Swapping side chains on a minibinder for CopZ

The target, copper resistance protein CopZ from Betaproteobacteria (possibly one domain of it): MKKIALLLAASCVSFAAFAHEYKAGEIRVVHPFSVPTLPGKDVGTVYIGLENKGAQADQLIAATSDRAARVEIHTMSMEGDVMKMRQVPELEVKGGETIKMKPGMGYHLMIFGVKQPLKVGDKFPLKLQFKKSGAVEVSVMVQEREAGAKAAEGHFH

The starting binder, 75 residues long: DRRRAERLSRLYRRFQELAQEAVRELRRLAPRRKMSAEEFQLLASEAMFYFYSMLSRQLAGGGETVTELQARFAQ

The predicted pose of the binder on its target:
């Protein structure tokens, strides 16, 4: 009885974790989430975890979504006293590397021309294109910023 | 045309200036409010996102993107 209950509990936890994970070849895409759009704005952000289980580097080179007109890969950095947000043509994930996007500094996806405001609880598709691993469609969950970041972090450990 | 390019350049620079002013004000307030570096970076990124979003709305329907303006006029 106790061994069966433990196995079922472990299985439930593992299954719930996989509900927010996607695979493209050797790339694992972890807990894609977005945050609510600002009132009256048609731009949003998406944060994803990328884990390269393979030995060779790969690159995220494009993304699209039916929820928006355009998706771009961006980075936010501080250069001296000036904060800069820049589009990058690709995001490299080295063999064995894990990249964790979160609100604040670093990489994120920008979505432009968002067709309906994003509200907590919404889900929308996002198609990611990797140079070597090909395309994968993921479901982005709209969460409050802190809750999304905490849930995403839980998937990595 | 040239007139459109000049208007777009002025629009981009105005929004960039506003975004950097907001970041500078947050930097000035951070020690007085005892903000952690992480809190400052989060709030500063939200300010950048806000102004980027405002500029994107100003361009809606015109075919230009904030990223294209940034590439063209950020020098």

The site lies mostly on the target's strands, where M76, M78, M83, M85, M110 and F112 offer a nonpolar surface bordered by charged residues such as K41, E72, D81, R86 and R145. The binder meets it mainly with its second helix, helped by its first helix and a strand near its C-terminus. All structures and binding effects here are computed predictions, not laboratory measurements. Each variant is compared with the parent, the best design so far.

1. What does Q41G/S56R do, given that binder Q41 rests on target M105 and binder S56 grazes target D42, V43 and F112? Result: The variant ranks lower, with no reliable pose. Glycine may loosen the helix, or arginine may crowd the interface; the two effects cannot be separated.

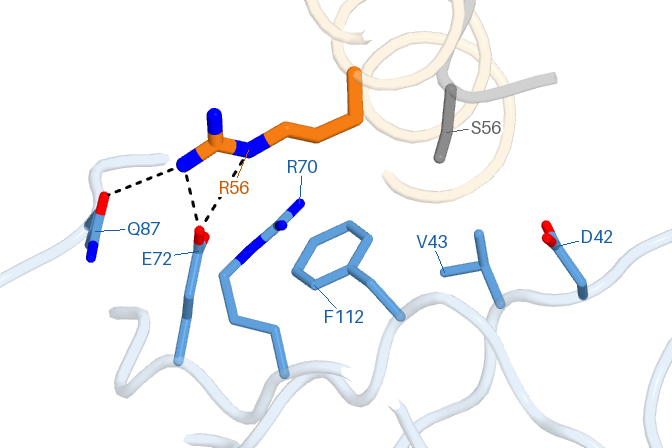
S56R near target D42, V43 and F112, with the old side chain gray, the new one orange and target residues blue. Here and below, any dashes link polar atoms that lie close in one sampled model; some don't hold up in repeat predictions, and the text doesn't count them.

2. Binder E68, on the strand, has no steady contact with the target. What happens with E68Y? Result: The modelled interaction gets weaker, and the binder's placement becomes uncertain. The contacts offer no explanation.

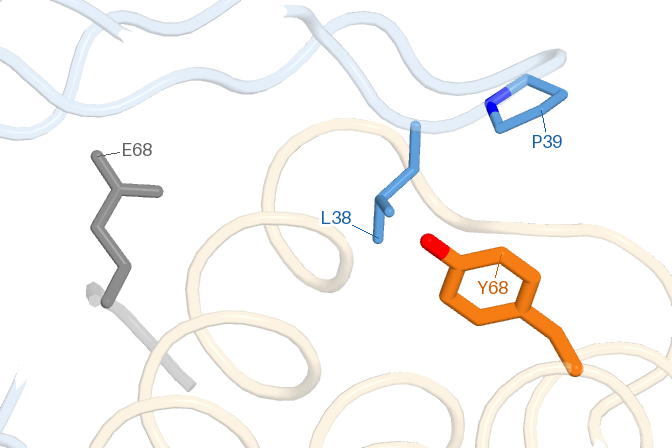
E68Y laid onto the parent's pose, with target L38 and P39.

3. Binder Y52, on the second helix, lies against target H74, M85, M110 and F112. How does Y52L compare? Result: It ranks lower and has no dependable pose. Leucine is still nonpolar, but probably covers this broad patch less well than an aromatic ring.

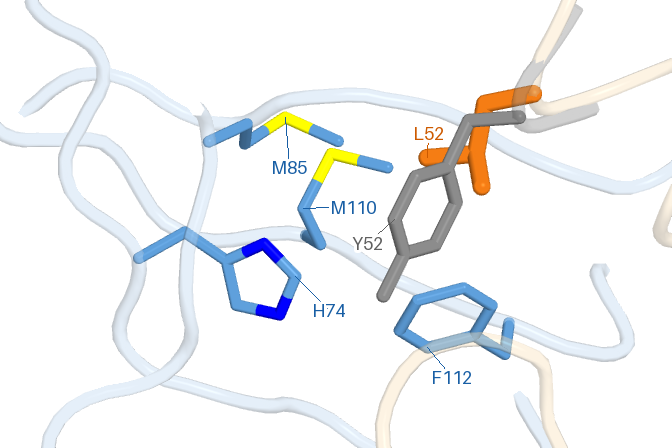
Y52L with target H74, M85, M110 and F112.

4. What follows from A44V, where the second helix touches target M83? Result: The modelled interaction gets much weaker, and no clear pose emerges. Alanine's methyl group likely fits a space too tight for a branched side chain.

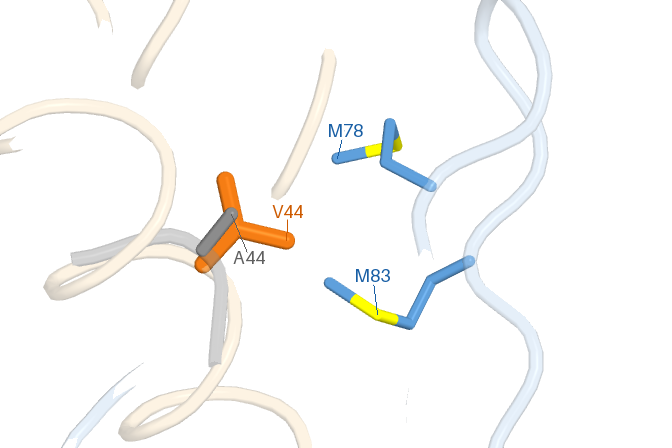
A44V beside target M78 and M83.

5. Binder S45 sits against target M76 and G104, and binder M48 against target M76 and M83. How does S45R/M48Y fare? Result: It ranks far lower, without a trustworthy pose. Both swaps add bulk near target M76, so crowding is plausible, though either could be responsible.

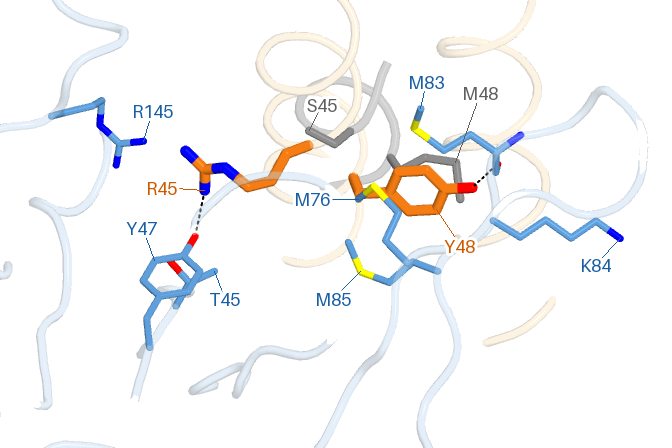
S45R/M48Y among target residues including M76, M83 and M85.

6. What about A44I, at the alanine that touches target M83? Result: This variant ranks far lower, and its position is unresolved. Isoleucine and valine both branch close to the backbone, which suggests that position 44 has little room and perhaps also benefits from alanine's preference for helices.

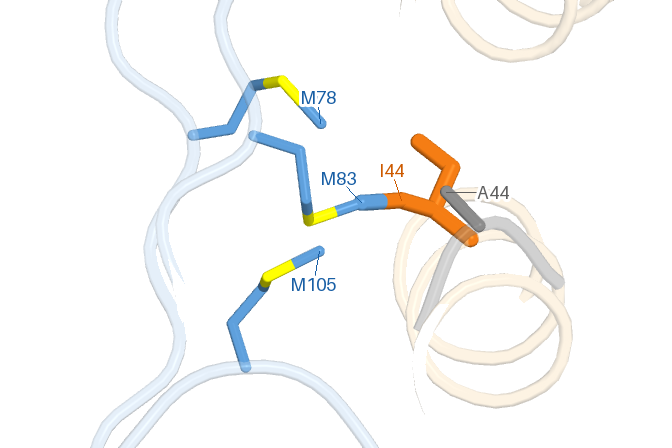
A44I with target M78, M83 and M105.

7. Binder Q70, on the strand, hydrogen-bonds to the backbone of target M85. What does Q70D do? Result: The modelled interaction gets stronger, and this variant becomes the parent. D70 only brushes target M85, so direct contacts do not explain the gain. A negative charge may suit the neighborhood of target R86.

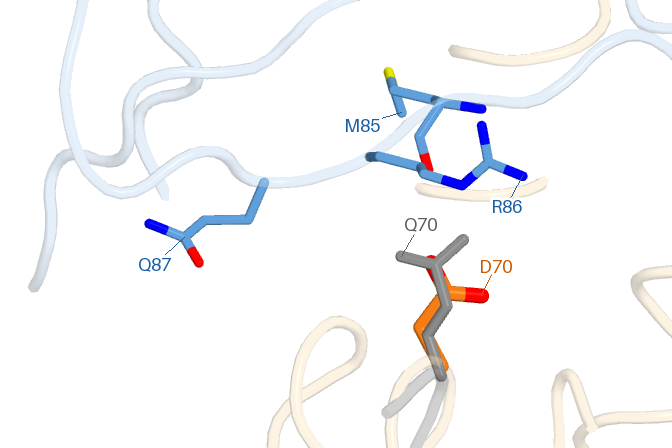
Q70D near target M85, R86 and Q87.

8. How does S53N compare, at a second-helix position that meets target K41 and V43? Result: The ranking is essentially unchanged, and the parent keeps serine. N53 holds both contacts and adds a hydrogen bond to the backbone of target V43. That bond may only repay the cost of taking the amide out of water.

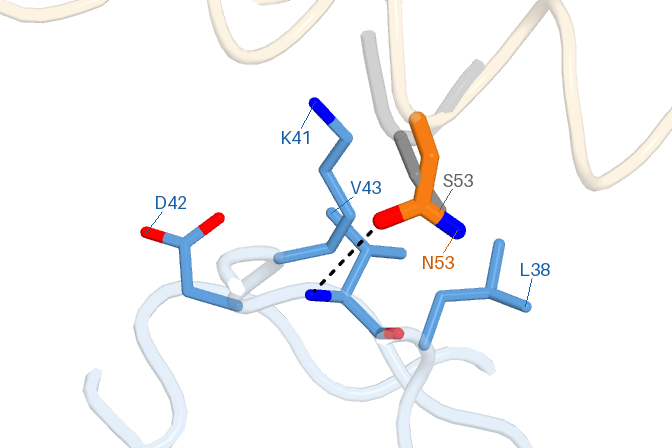
S53N with target L38, K41, D42 and V43.

9. Binder T67, in the loop before the strand, hydrogen-bonds to target E72 and also touches target Q87. What comes of T67V? Result: The modelled interaction gets much weaker. V67 touches only target Q87. Binder T65 leaves target R70, binder Y50 trades target L38 for K41, and binder S56 settles on target F112. Valine has nearly threonine's shape, so the missing hydroxyl is the likely cause.

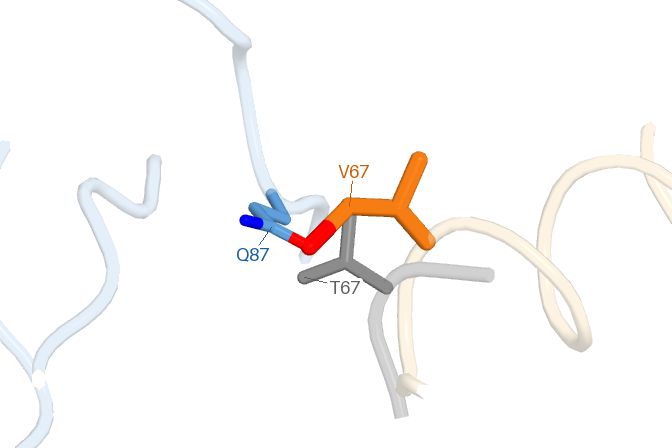
T67V beside target Q87, with the parent laid onto the variant's pose.

10. On the second helix, binder F49 now lies against target T45, M76, M85, H108 and M110, and binder Y50 against target L38. What does F49I/Y50Q change? Result: It ranks about level with the parent and is not kept. I49 retains target T45, M76 and M110, while Q50 still reaches target L38. The swaps could each be neutral, or they could cancel.

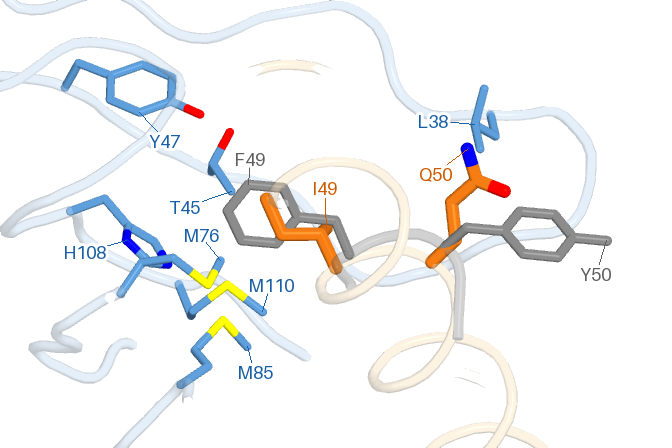
F49I/Y50Q with target residues including L38, T45, M76 and M110.

11. Binder Q41 touches target M105, while binder A74, in the tail, has no steady partner. How does Q41K/A74V fare? Result: It ranks far lower and yields no reliable pose. A positive charge may sit poorly beside target M105, but the valine cannot be ruled out.

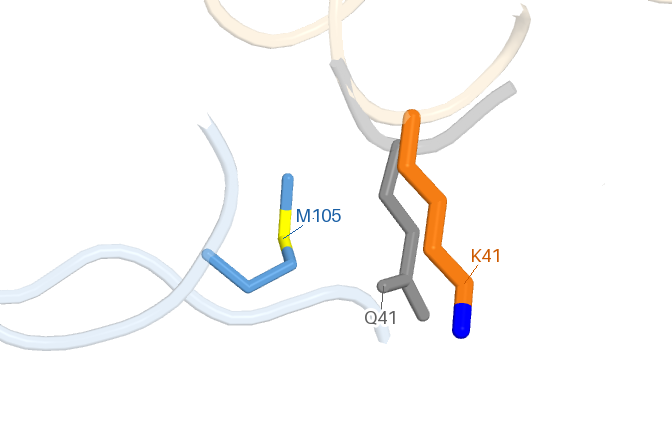
Q41K next to target M105.

12. What happens with S45P, at the serine lying against target M76 and G104? Result: The modelled interaction gets much weaker, leaving the pose in doubt. Proline lacks the backbone NH that a helix needs, and probably distorts the binder's main contact helix.

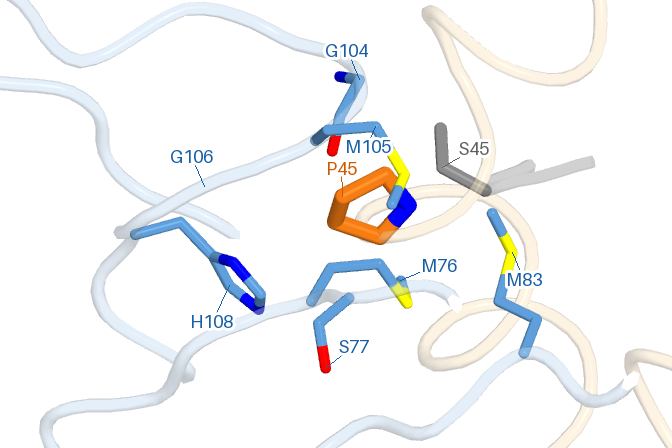
S45P laid onto the parent's pose, near target M76, G104 and M105.

13. What does F49I do alone, replacing the ring that meets target T45, M76, M85, H108 and M110? Result: It ranks higher and becomes the parent. I49 touches just target T45 and M76, and binder A44 loses contact with target M83. Contacts do not account for the gain, though a compact nonpolar side chain may seat more easily. Comparison with variant 10 suggests that Y50Q cancelled this benefit.

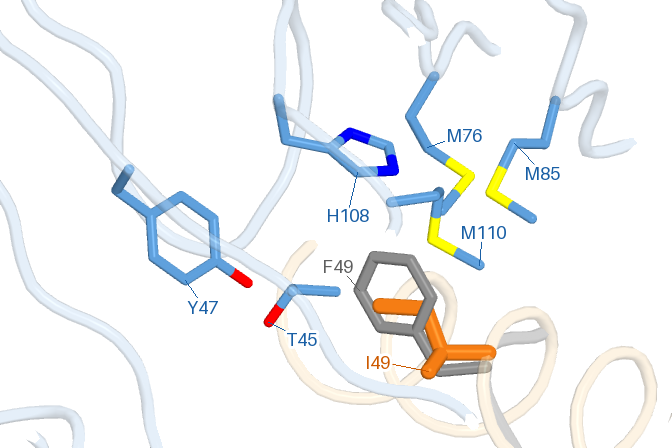
F49I with target T45, M76, M85, H108 and M110.

14. On the second helix, binder L42 leans on target P103 and R145, and binder A47 has no steady contact. What is the effect of L42E/A47L? Result: The modelled interaction stays about the same, so the parent stands. E42 forms a salt bridge with target R145, while L47 finds no partner. Binder A44 regains target M83, but binder R27 loses its hydrogen bond to the backbone of target D81. Gains and losses may balance.

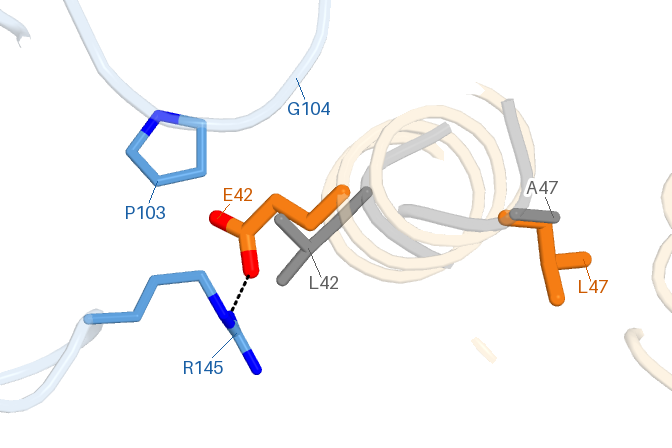
L42E/A47L with target P103, G104 and R145.

15. How does E68Y behave in the present parent, where binder E68 still has no steady partner? Result: The variant ranks far lower. Y68 finds no partner either. Binder Q20 gains target V82, and binder V23 and A44 gain target M83, but binder T65 and T67 let go of target R70 and E72. The harm seems indirect, perhaps from unsettling the adjoining loop.

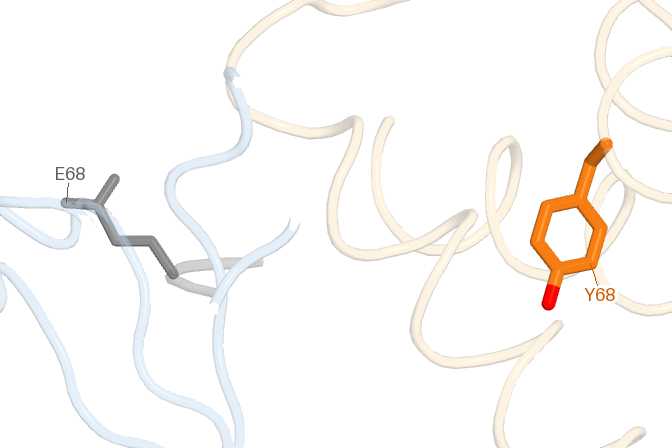
E68Y with the parent laid onto the variant's pose; no target residue is close enough to be drawn.

16. Binder L42 touches target P103 and R145, and binder M48 lies on target M76 and M83. What does L42Q/M48K bring? Result: The modelled interaction gets much weaker, with no dependable placement. Burying lysine's charge among methionines is the likelier problem, although neither swap is tested alone.

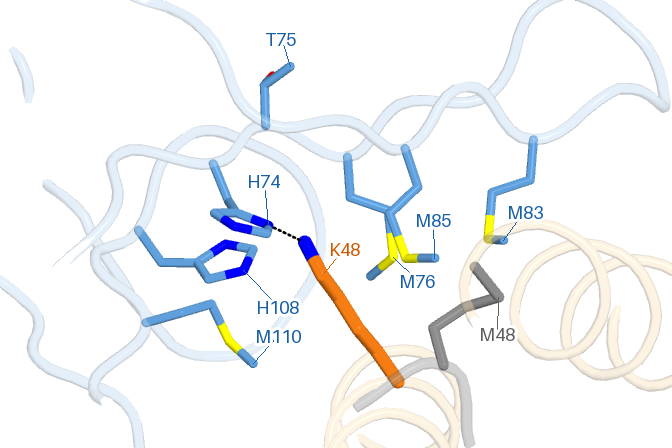
M48K among target residues including M76, M83 and M85.

17. And M48V, at that same methionine against target M76 and M83? Result: It ranks lower. V48 keeps both partners and binder Q20 gains target V82, but binder S53 loses target K41 and binder T67 rests less closely on target E72. Methionine's long, flexible, uncharged chain probably fills this space best, which also fits the variants carrying tyrosine or lysine here.

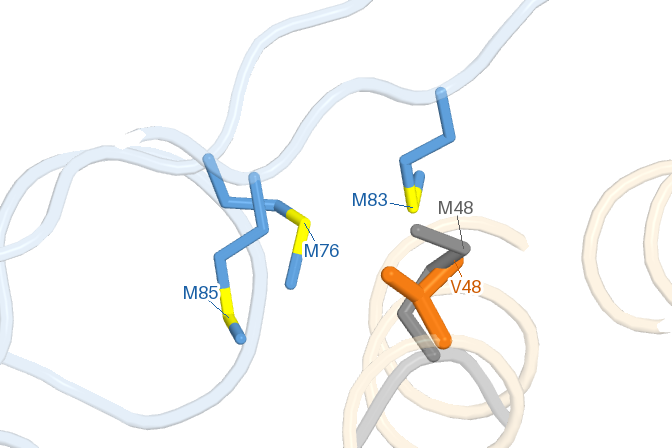
M48V with target M76, M83 and M85.

18. Binder L42 meets target P103 and R145, while binder A71, on the strand, has no steady contact. How does L42E/A71V fare? Result: It ranks higher and becomes the parent. The pose shifts, with E42 forming a salt bridge to target R145 and V71 pairing backbone to backbone with target M83. Binder A44 gains target M83, and binder M48 and I49 gain target M85. On the first helix, Q20 loses its bond to target M83 and R27 leaves target D81. Valine favors strands and may encourage the pairing. Variant 14 hints that L42E is insufficient, but neither swap is isolated.

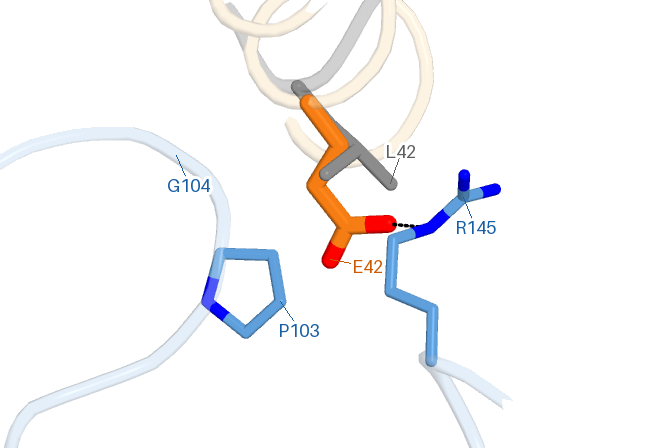
L42E with target P103, G104 and R145.

19. In the shifted pose, binder E68 forms a salt bridge with target R86. What does E68Y do here? Result: The modelled interaction gets weaker, and the parent stays. Y68 still touches target R86 but cannot pair with its charge, even as binder Y52 gains target M110 and F112. The lost bridge probably matters, though it cannot explain why tyrosine also ranks lower in the earlier parents.

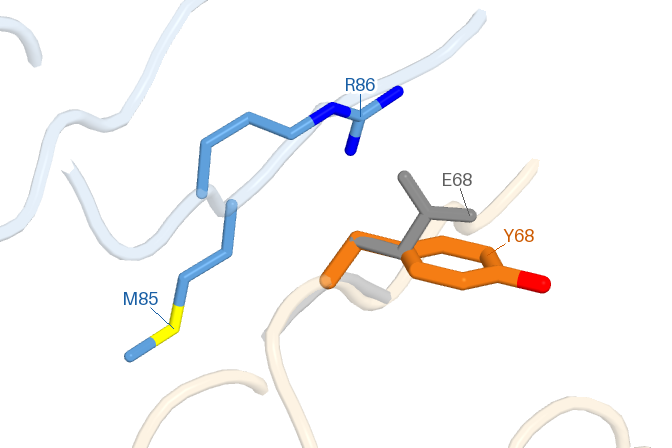
E68Y beside target M85 and R86.

The best design is variant 18, which carries L42E/F49I/Q70D/A71V, ranks far higher than the start and has a confidently predicted interface: DRRRAERLSRLYRRFQELAQEAVRELRRLAPRRKMSAEEFQELASEAMIYFYSMLSRQLAGGGETVTELDVRFAQ

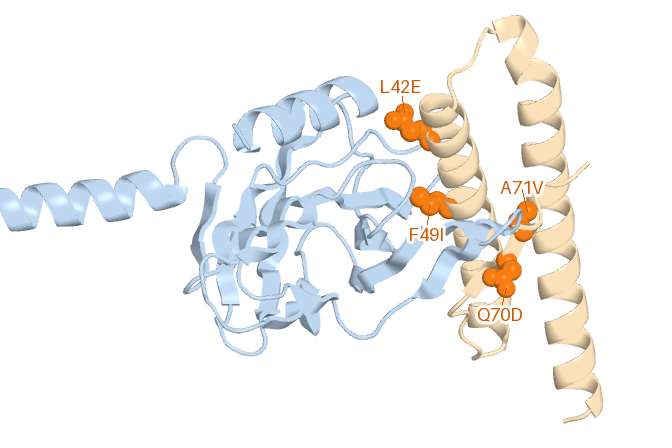
The whole final complex, with the target pale blue, the binder pale orange and side chains that differ from the start as orange spheres.

What does this target want from a binder? The predictions favor a helix fitted closely to the methionine-rich surface. That means small A44 against target M83, small S45 against target M76 and G104, flexible M48 across target M76, M83 and M85, and compact, nonpolar I49 beside it. Aromatic Y52 covers target H74 and M85, and tyrosine seems preferable to glutamine at binder position 50, by target L38 and K41.

They also favor a strand that pairs with the target's own. Binder T67, L69, V71 and F73 make backbone hydrogen bonds with target Q87, M85, M83 and D81, respectively. Opposite charges line the rim: binder E68 and D70 meet target R86, binder E42 and E46 meet target R145, binder E38 meets target K102, and binder R57 and R72 meet target D42 and D81. Most of these pairs are not tested individually.

The predictions argue against branched side chains at binder position 44, proline at 45, valine at 48 or 67, leucine at 52 and tyrosine at 68. Paired swaps also cast doubt on bulk or charge at 45 and 48, and on replacing Q41. An added hydrogen bond or salt bridge does not by itself ensure stronger predicted binding.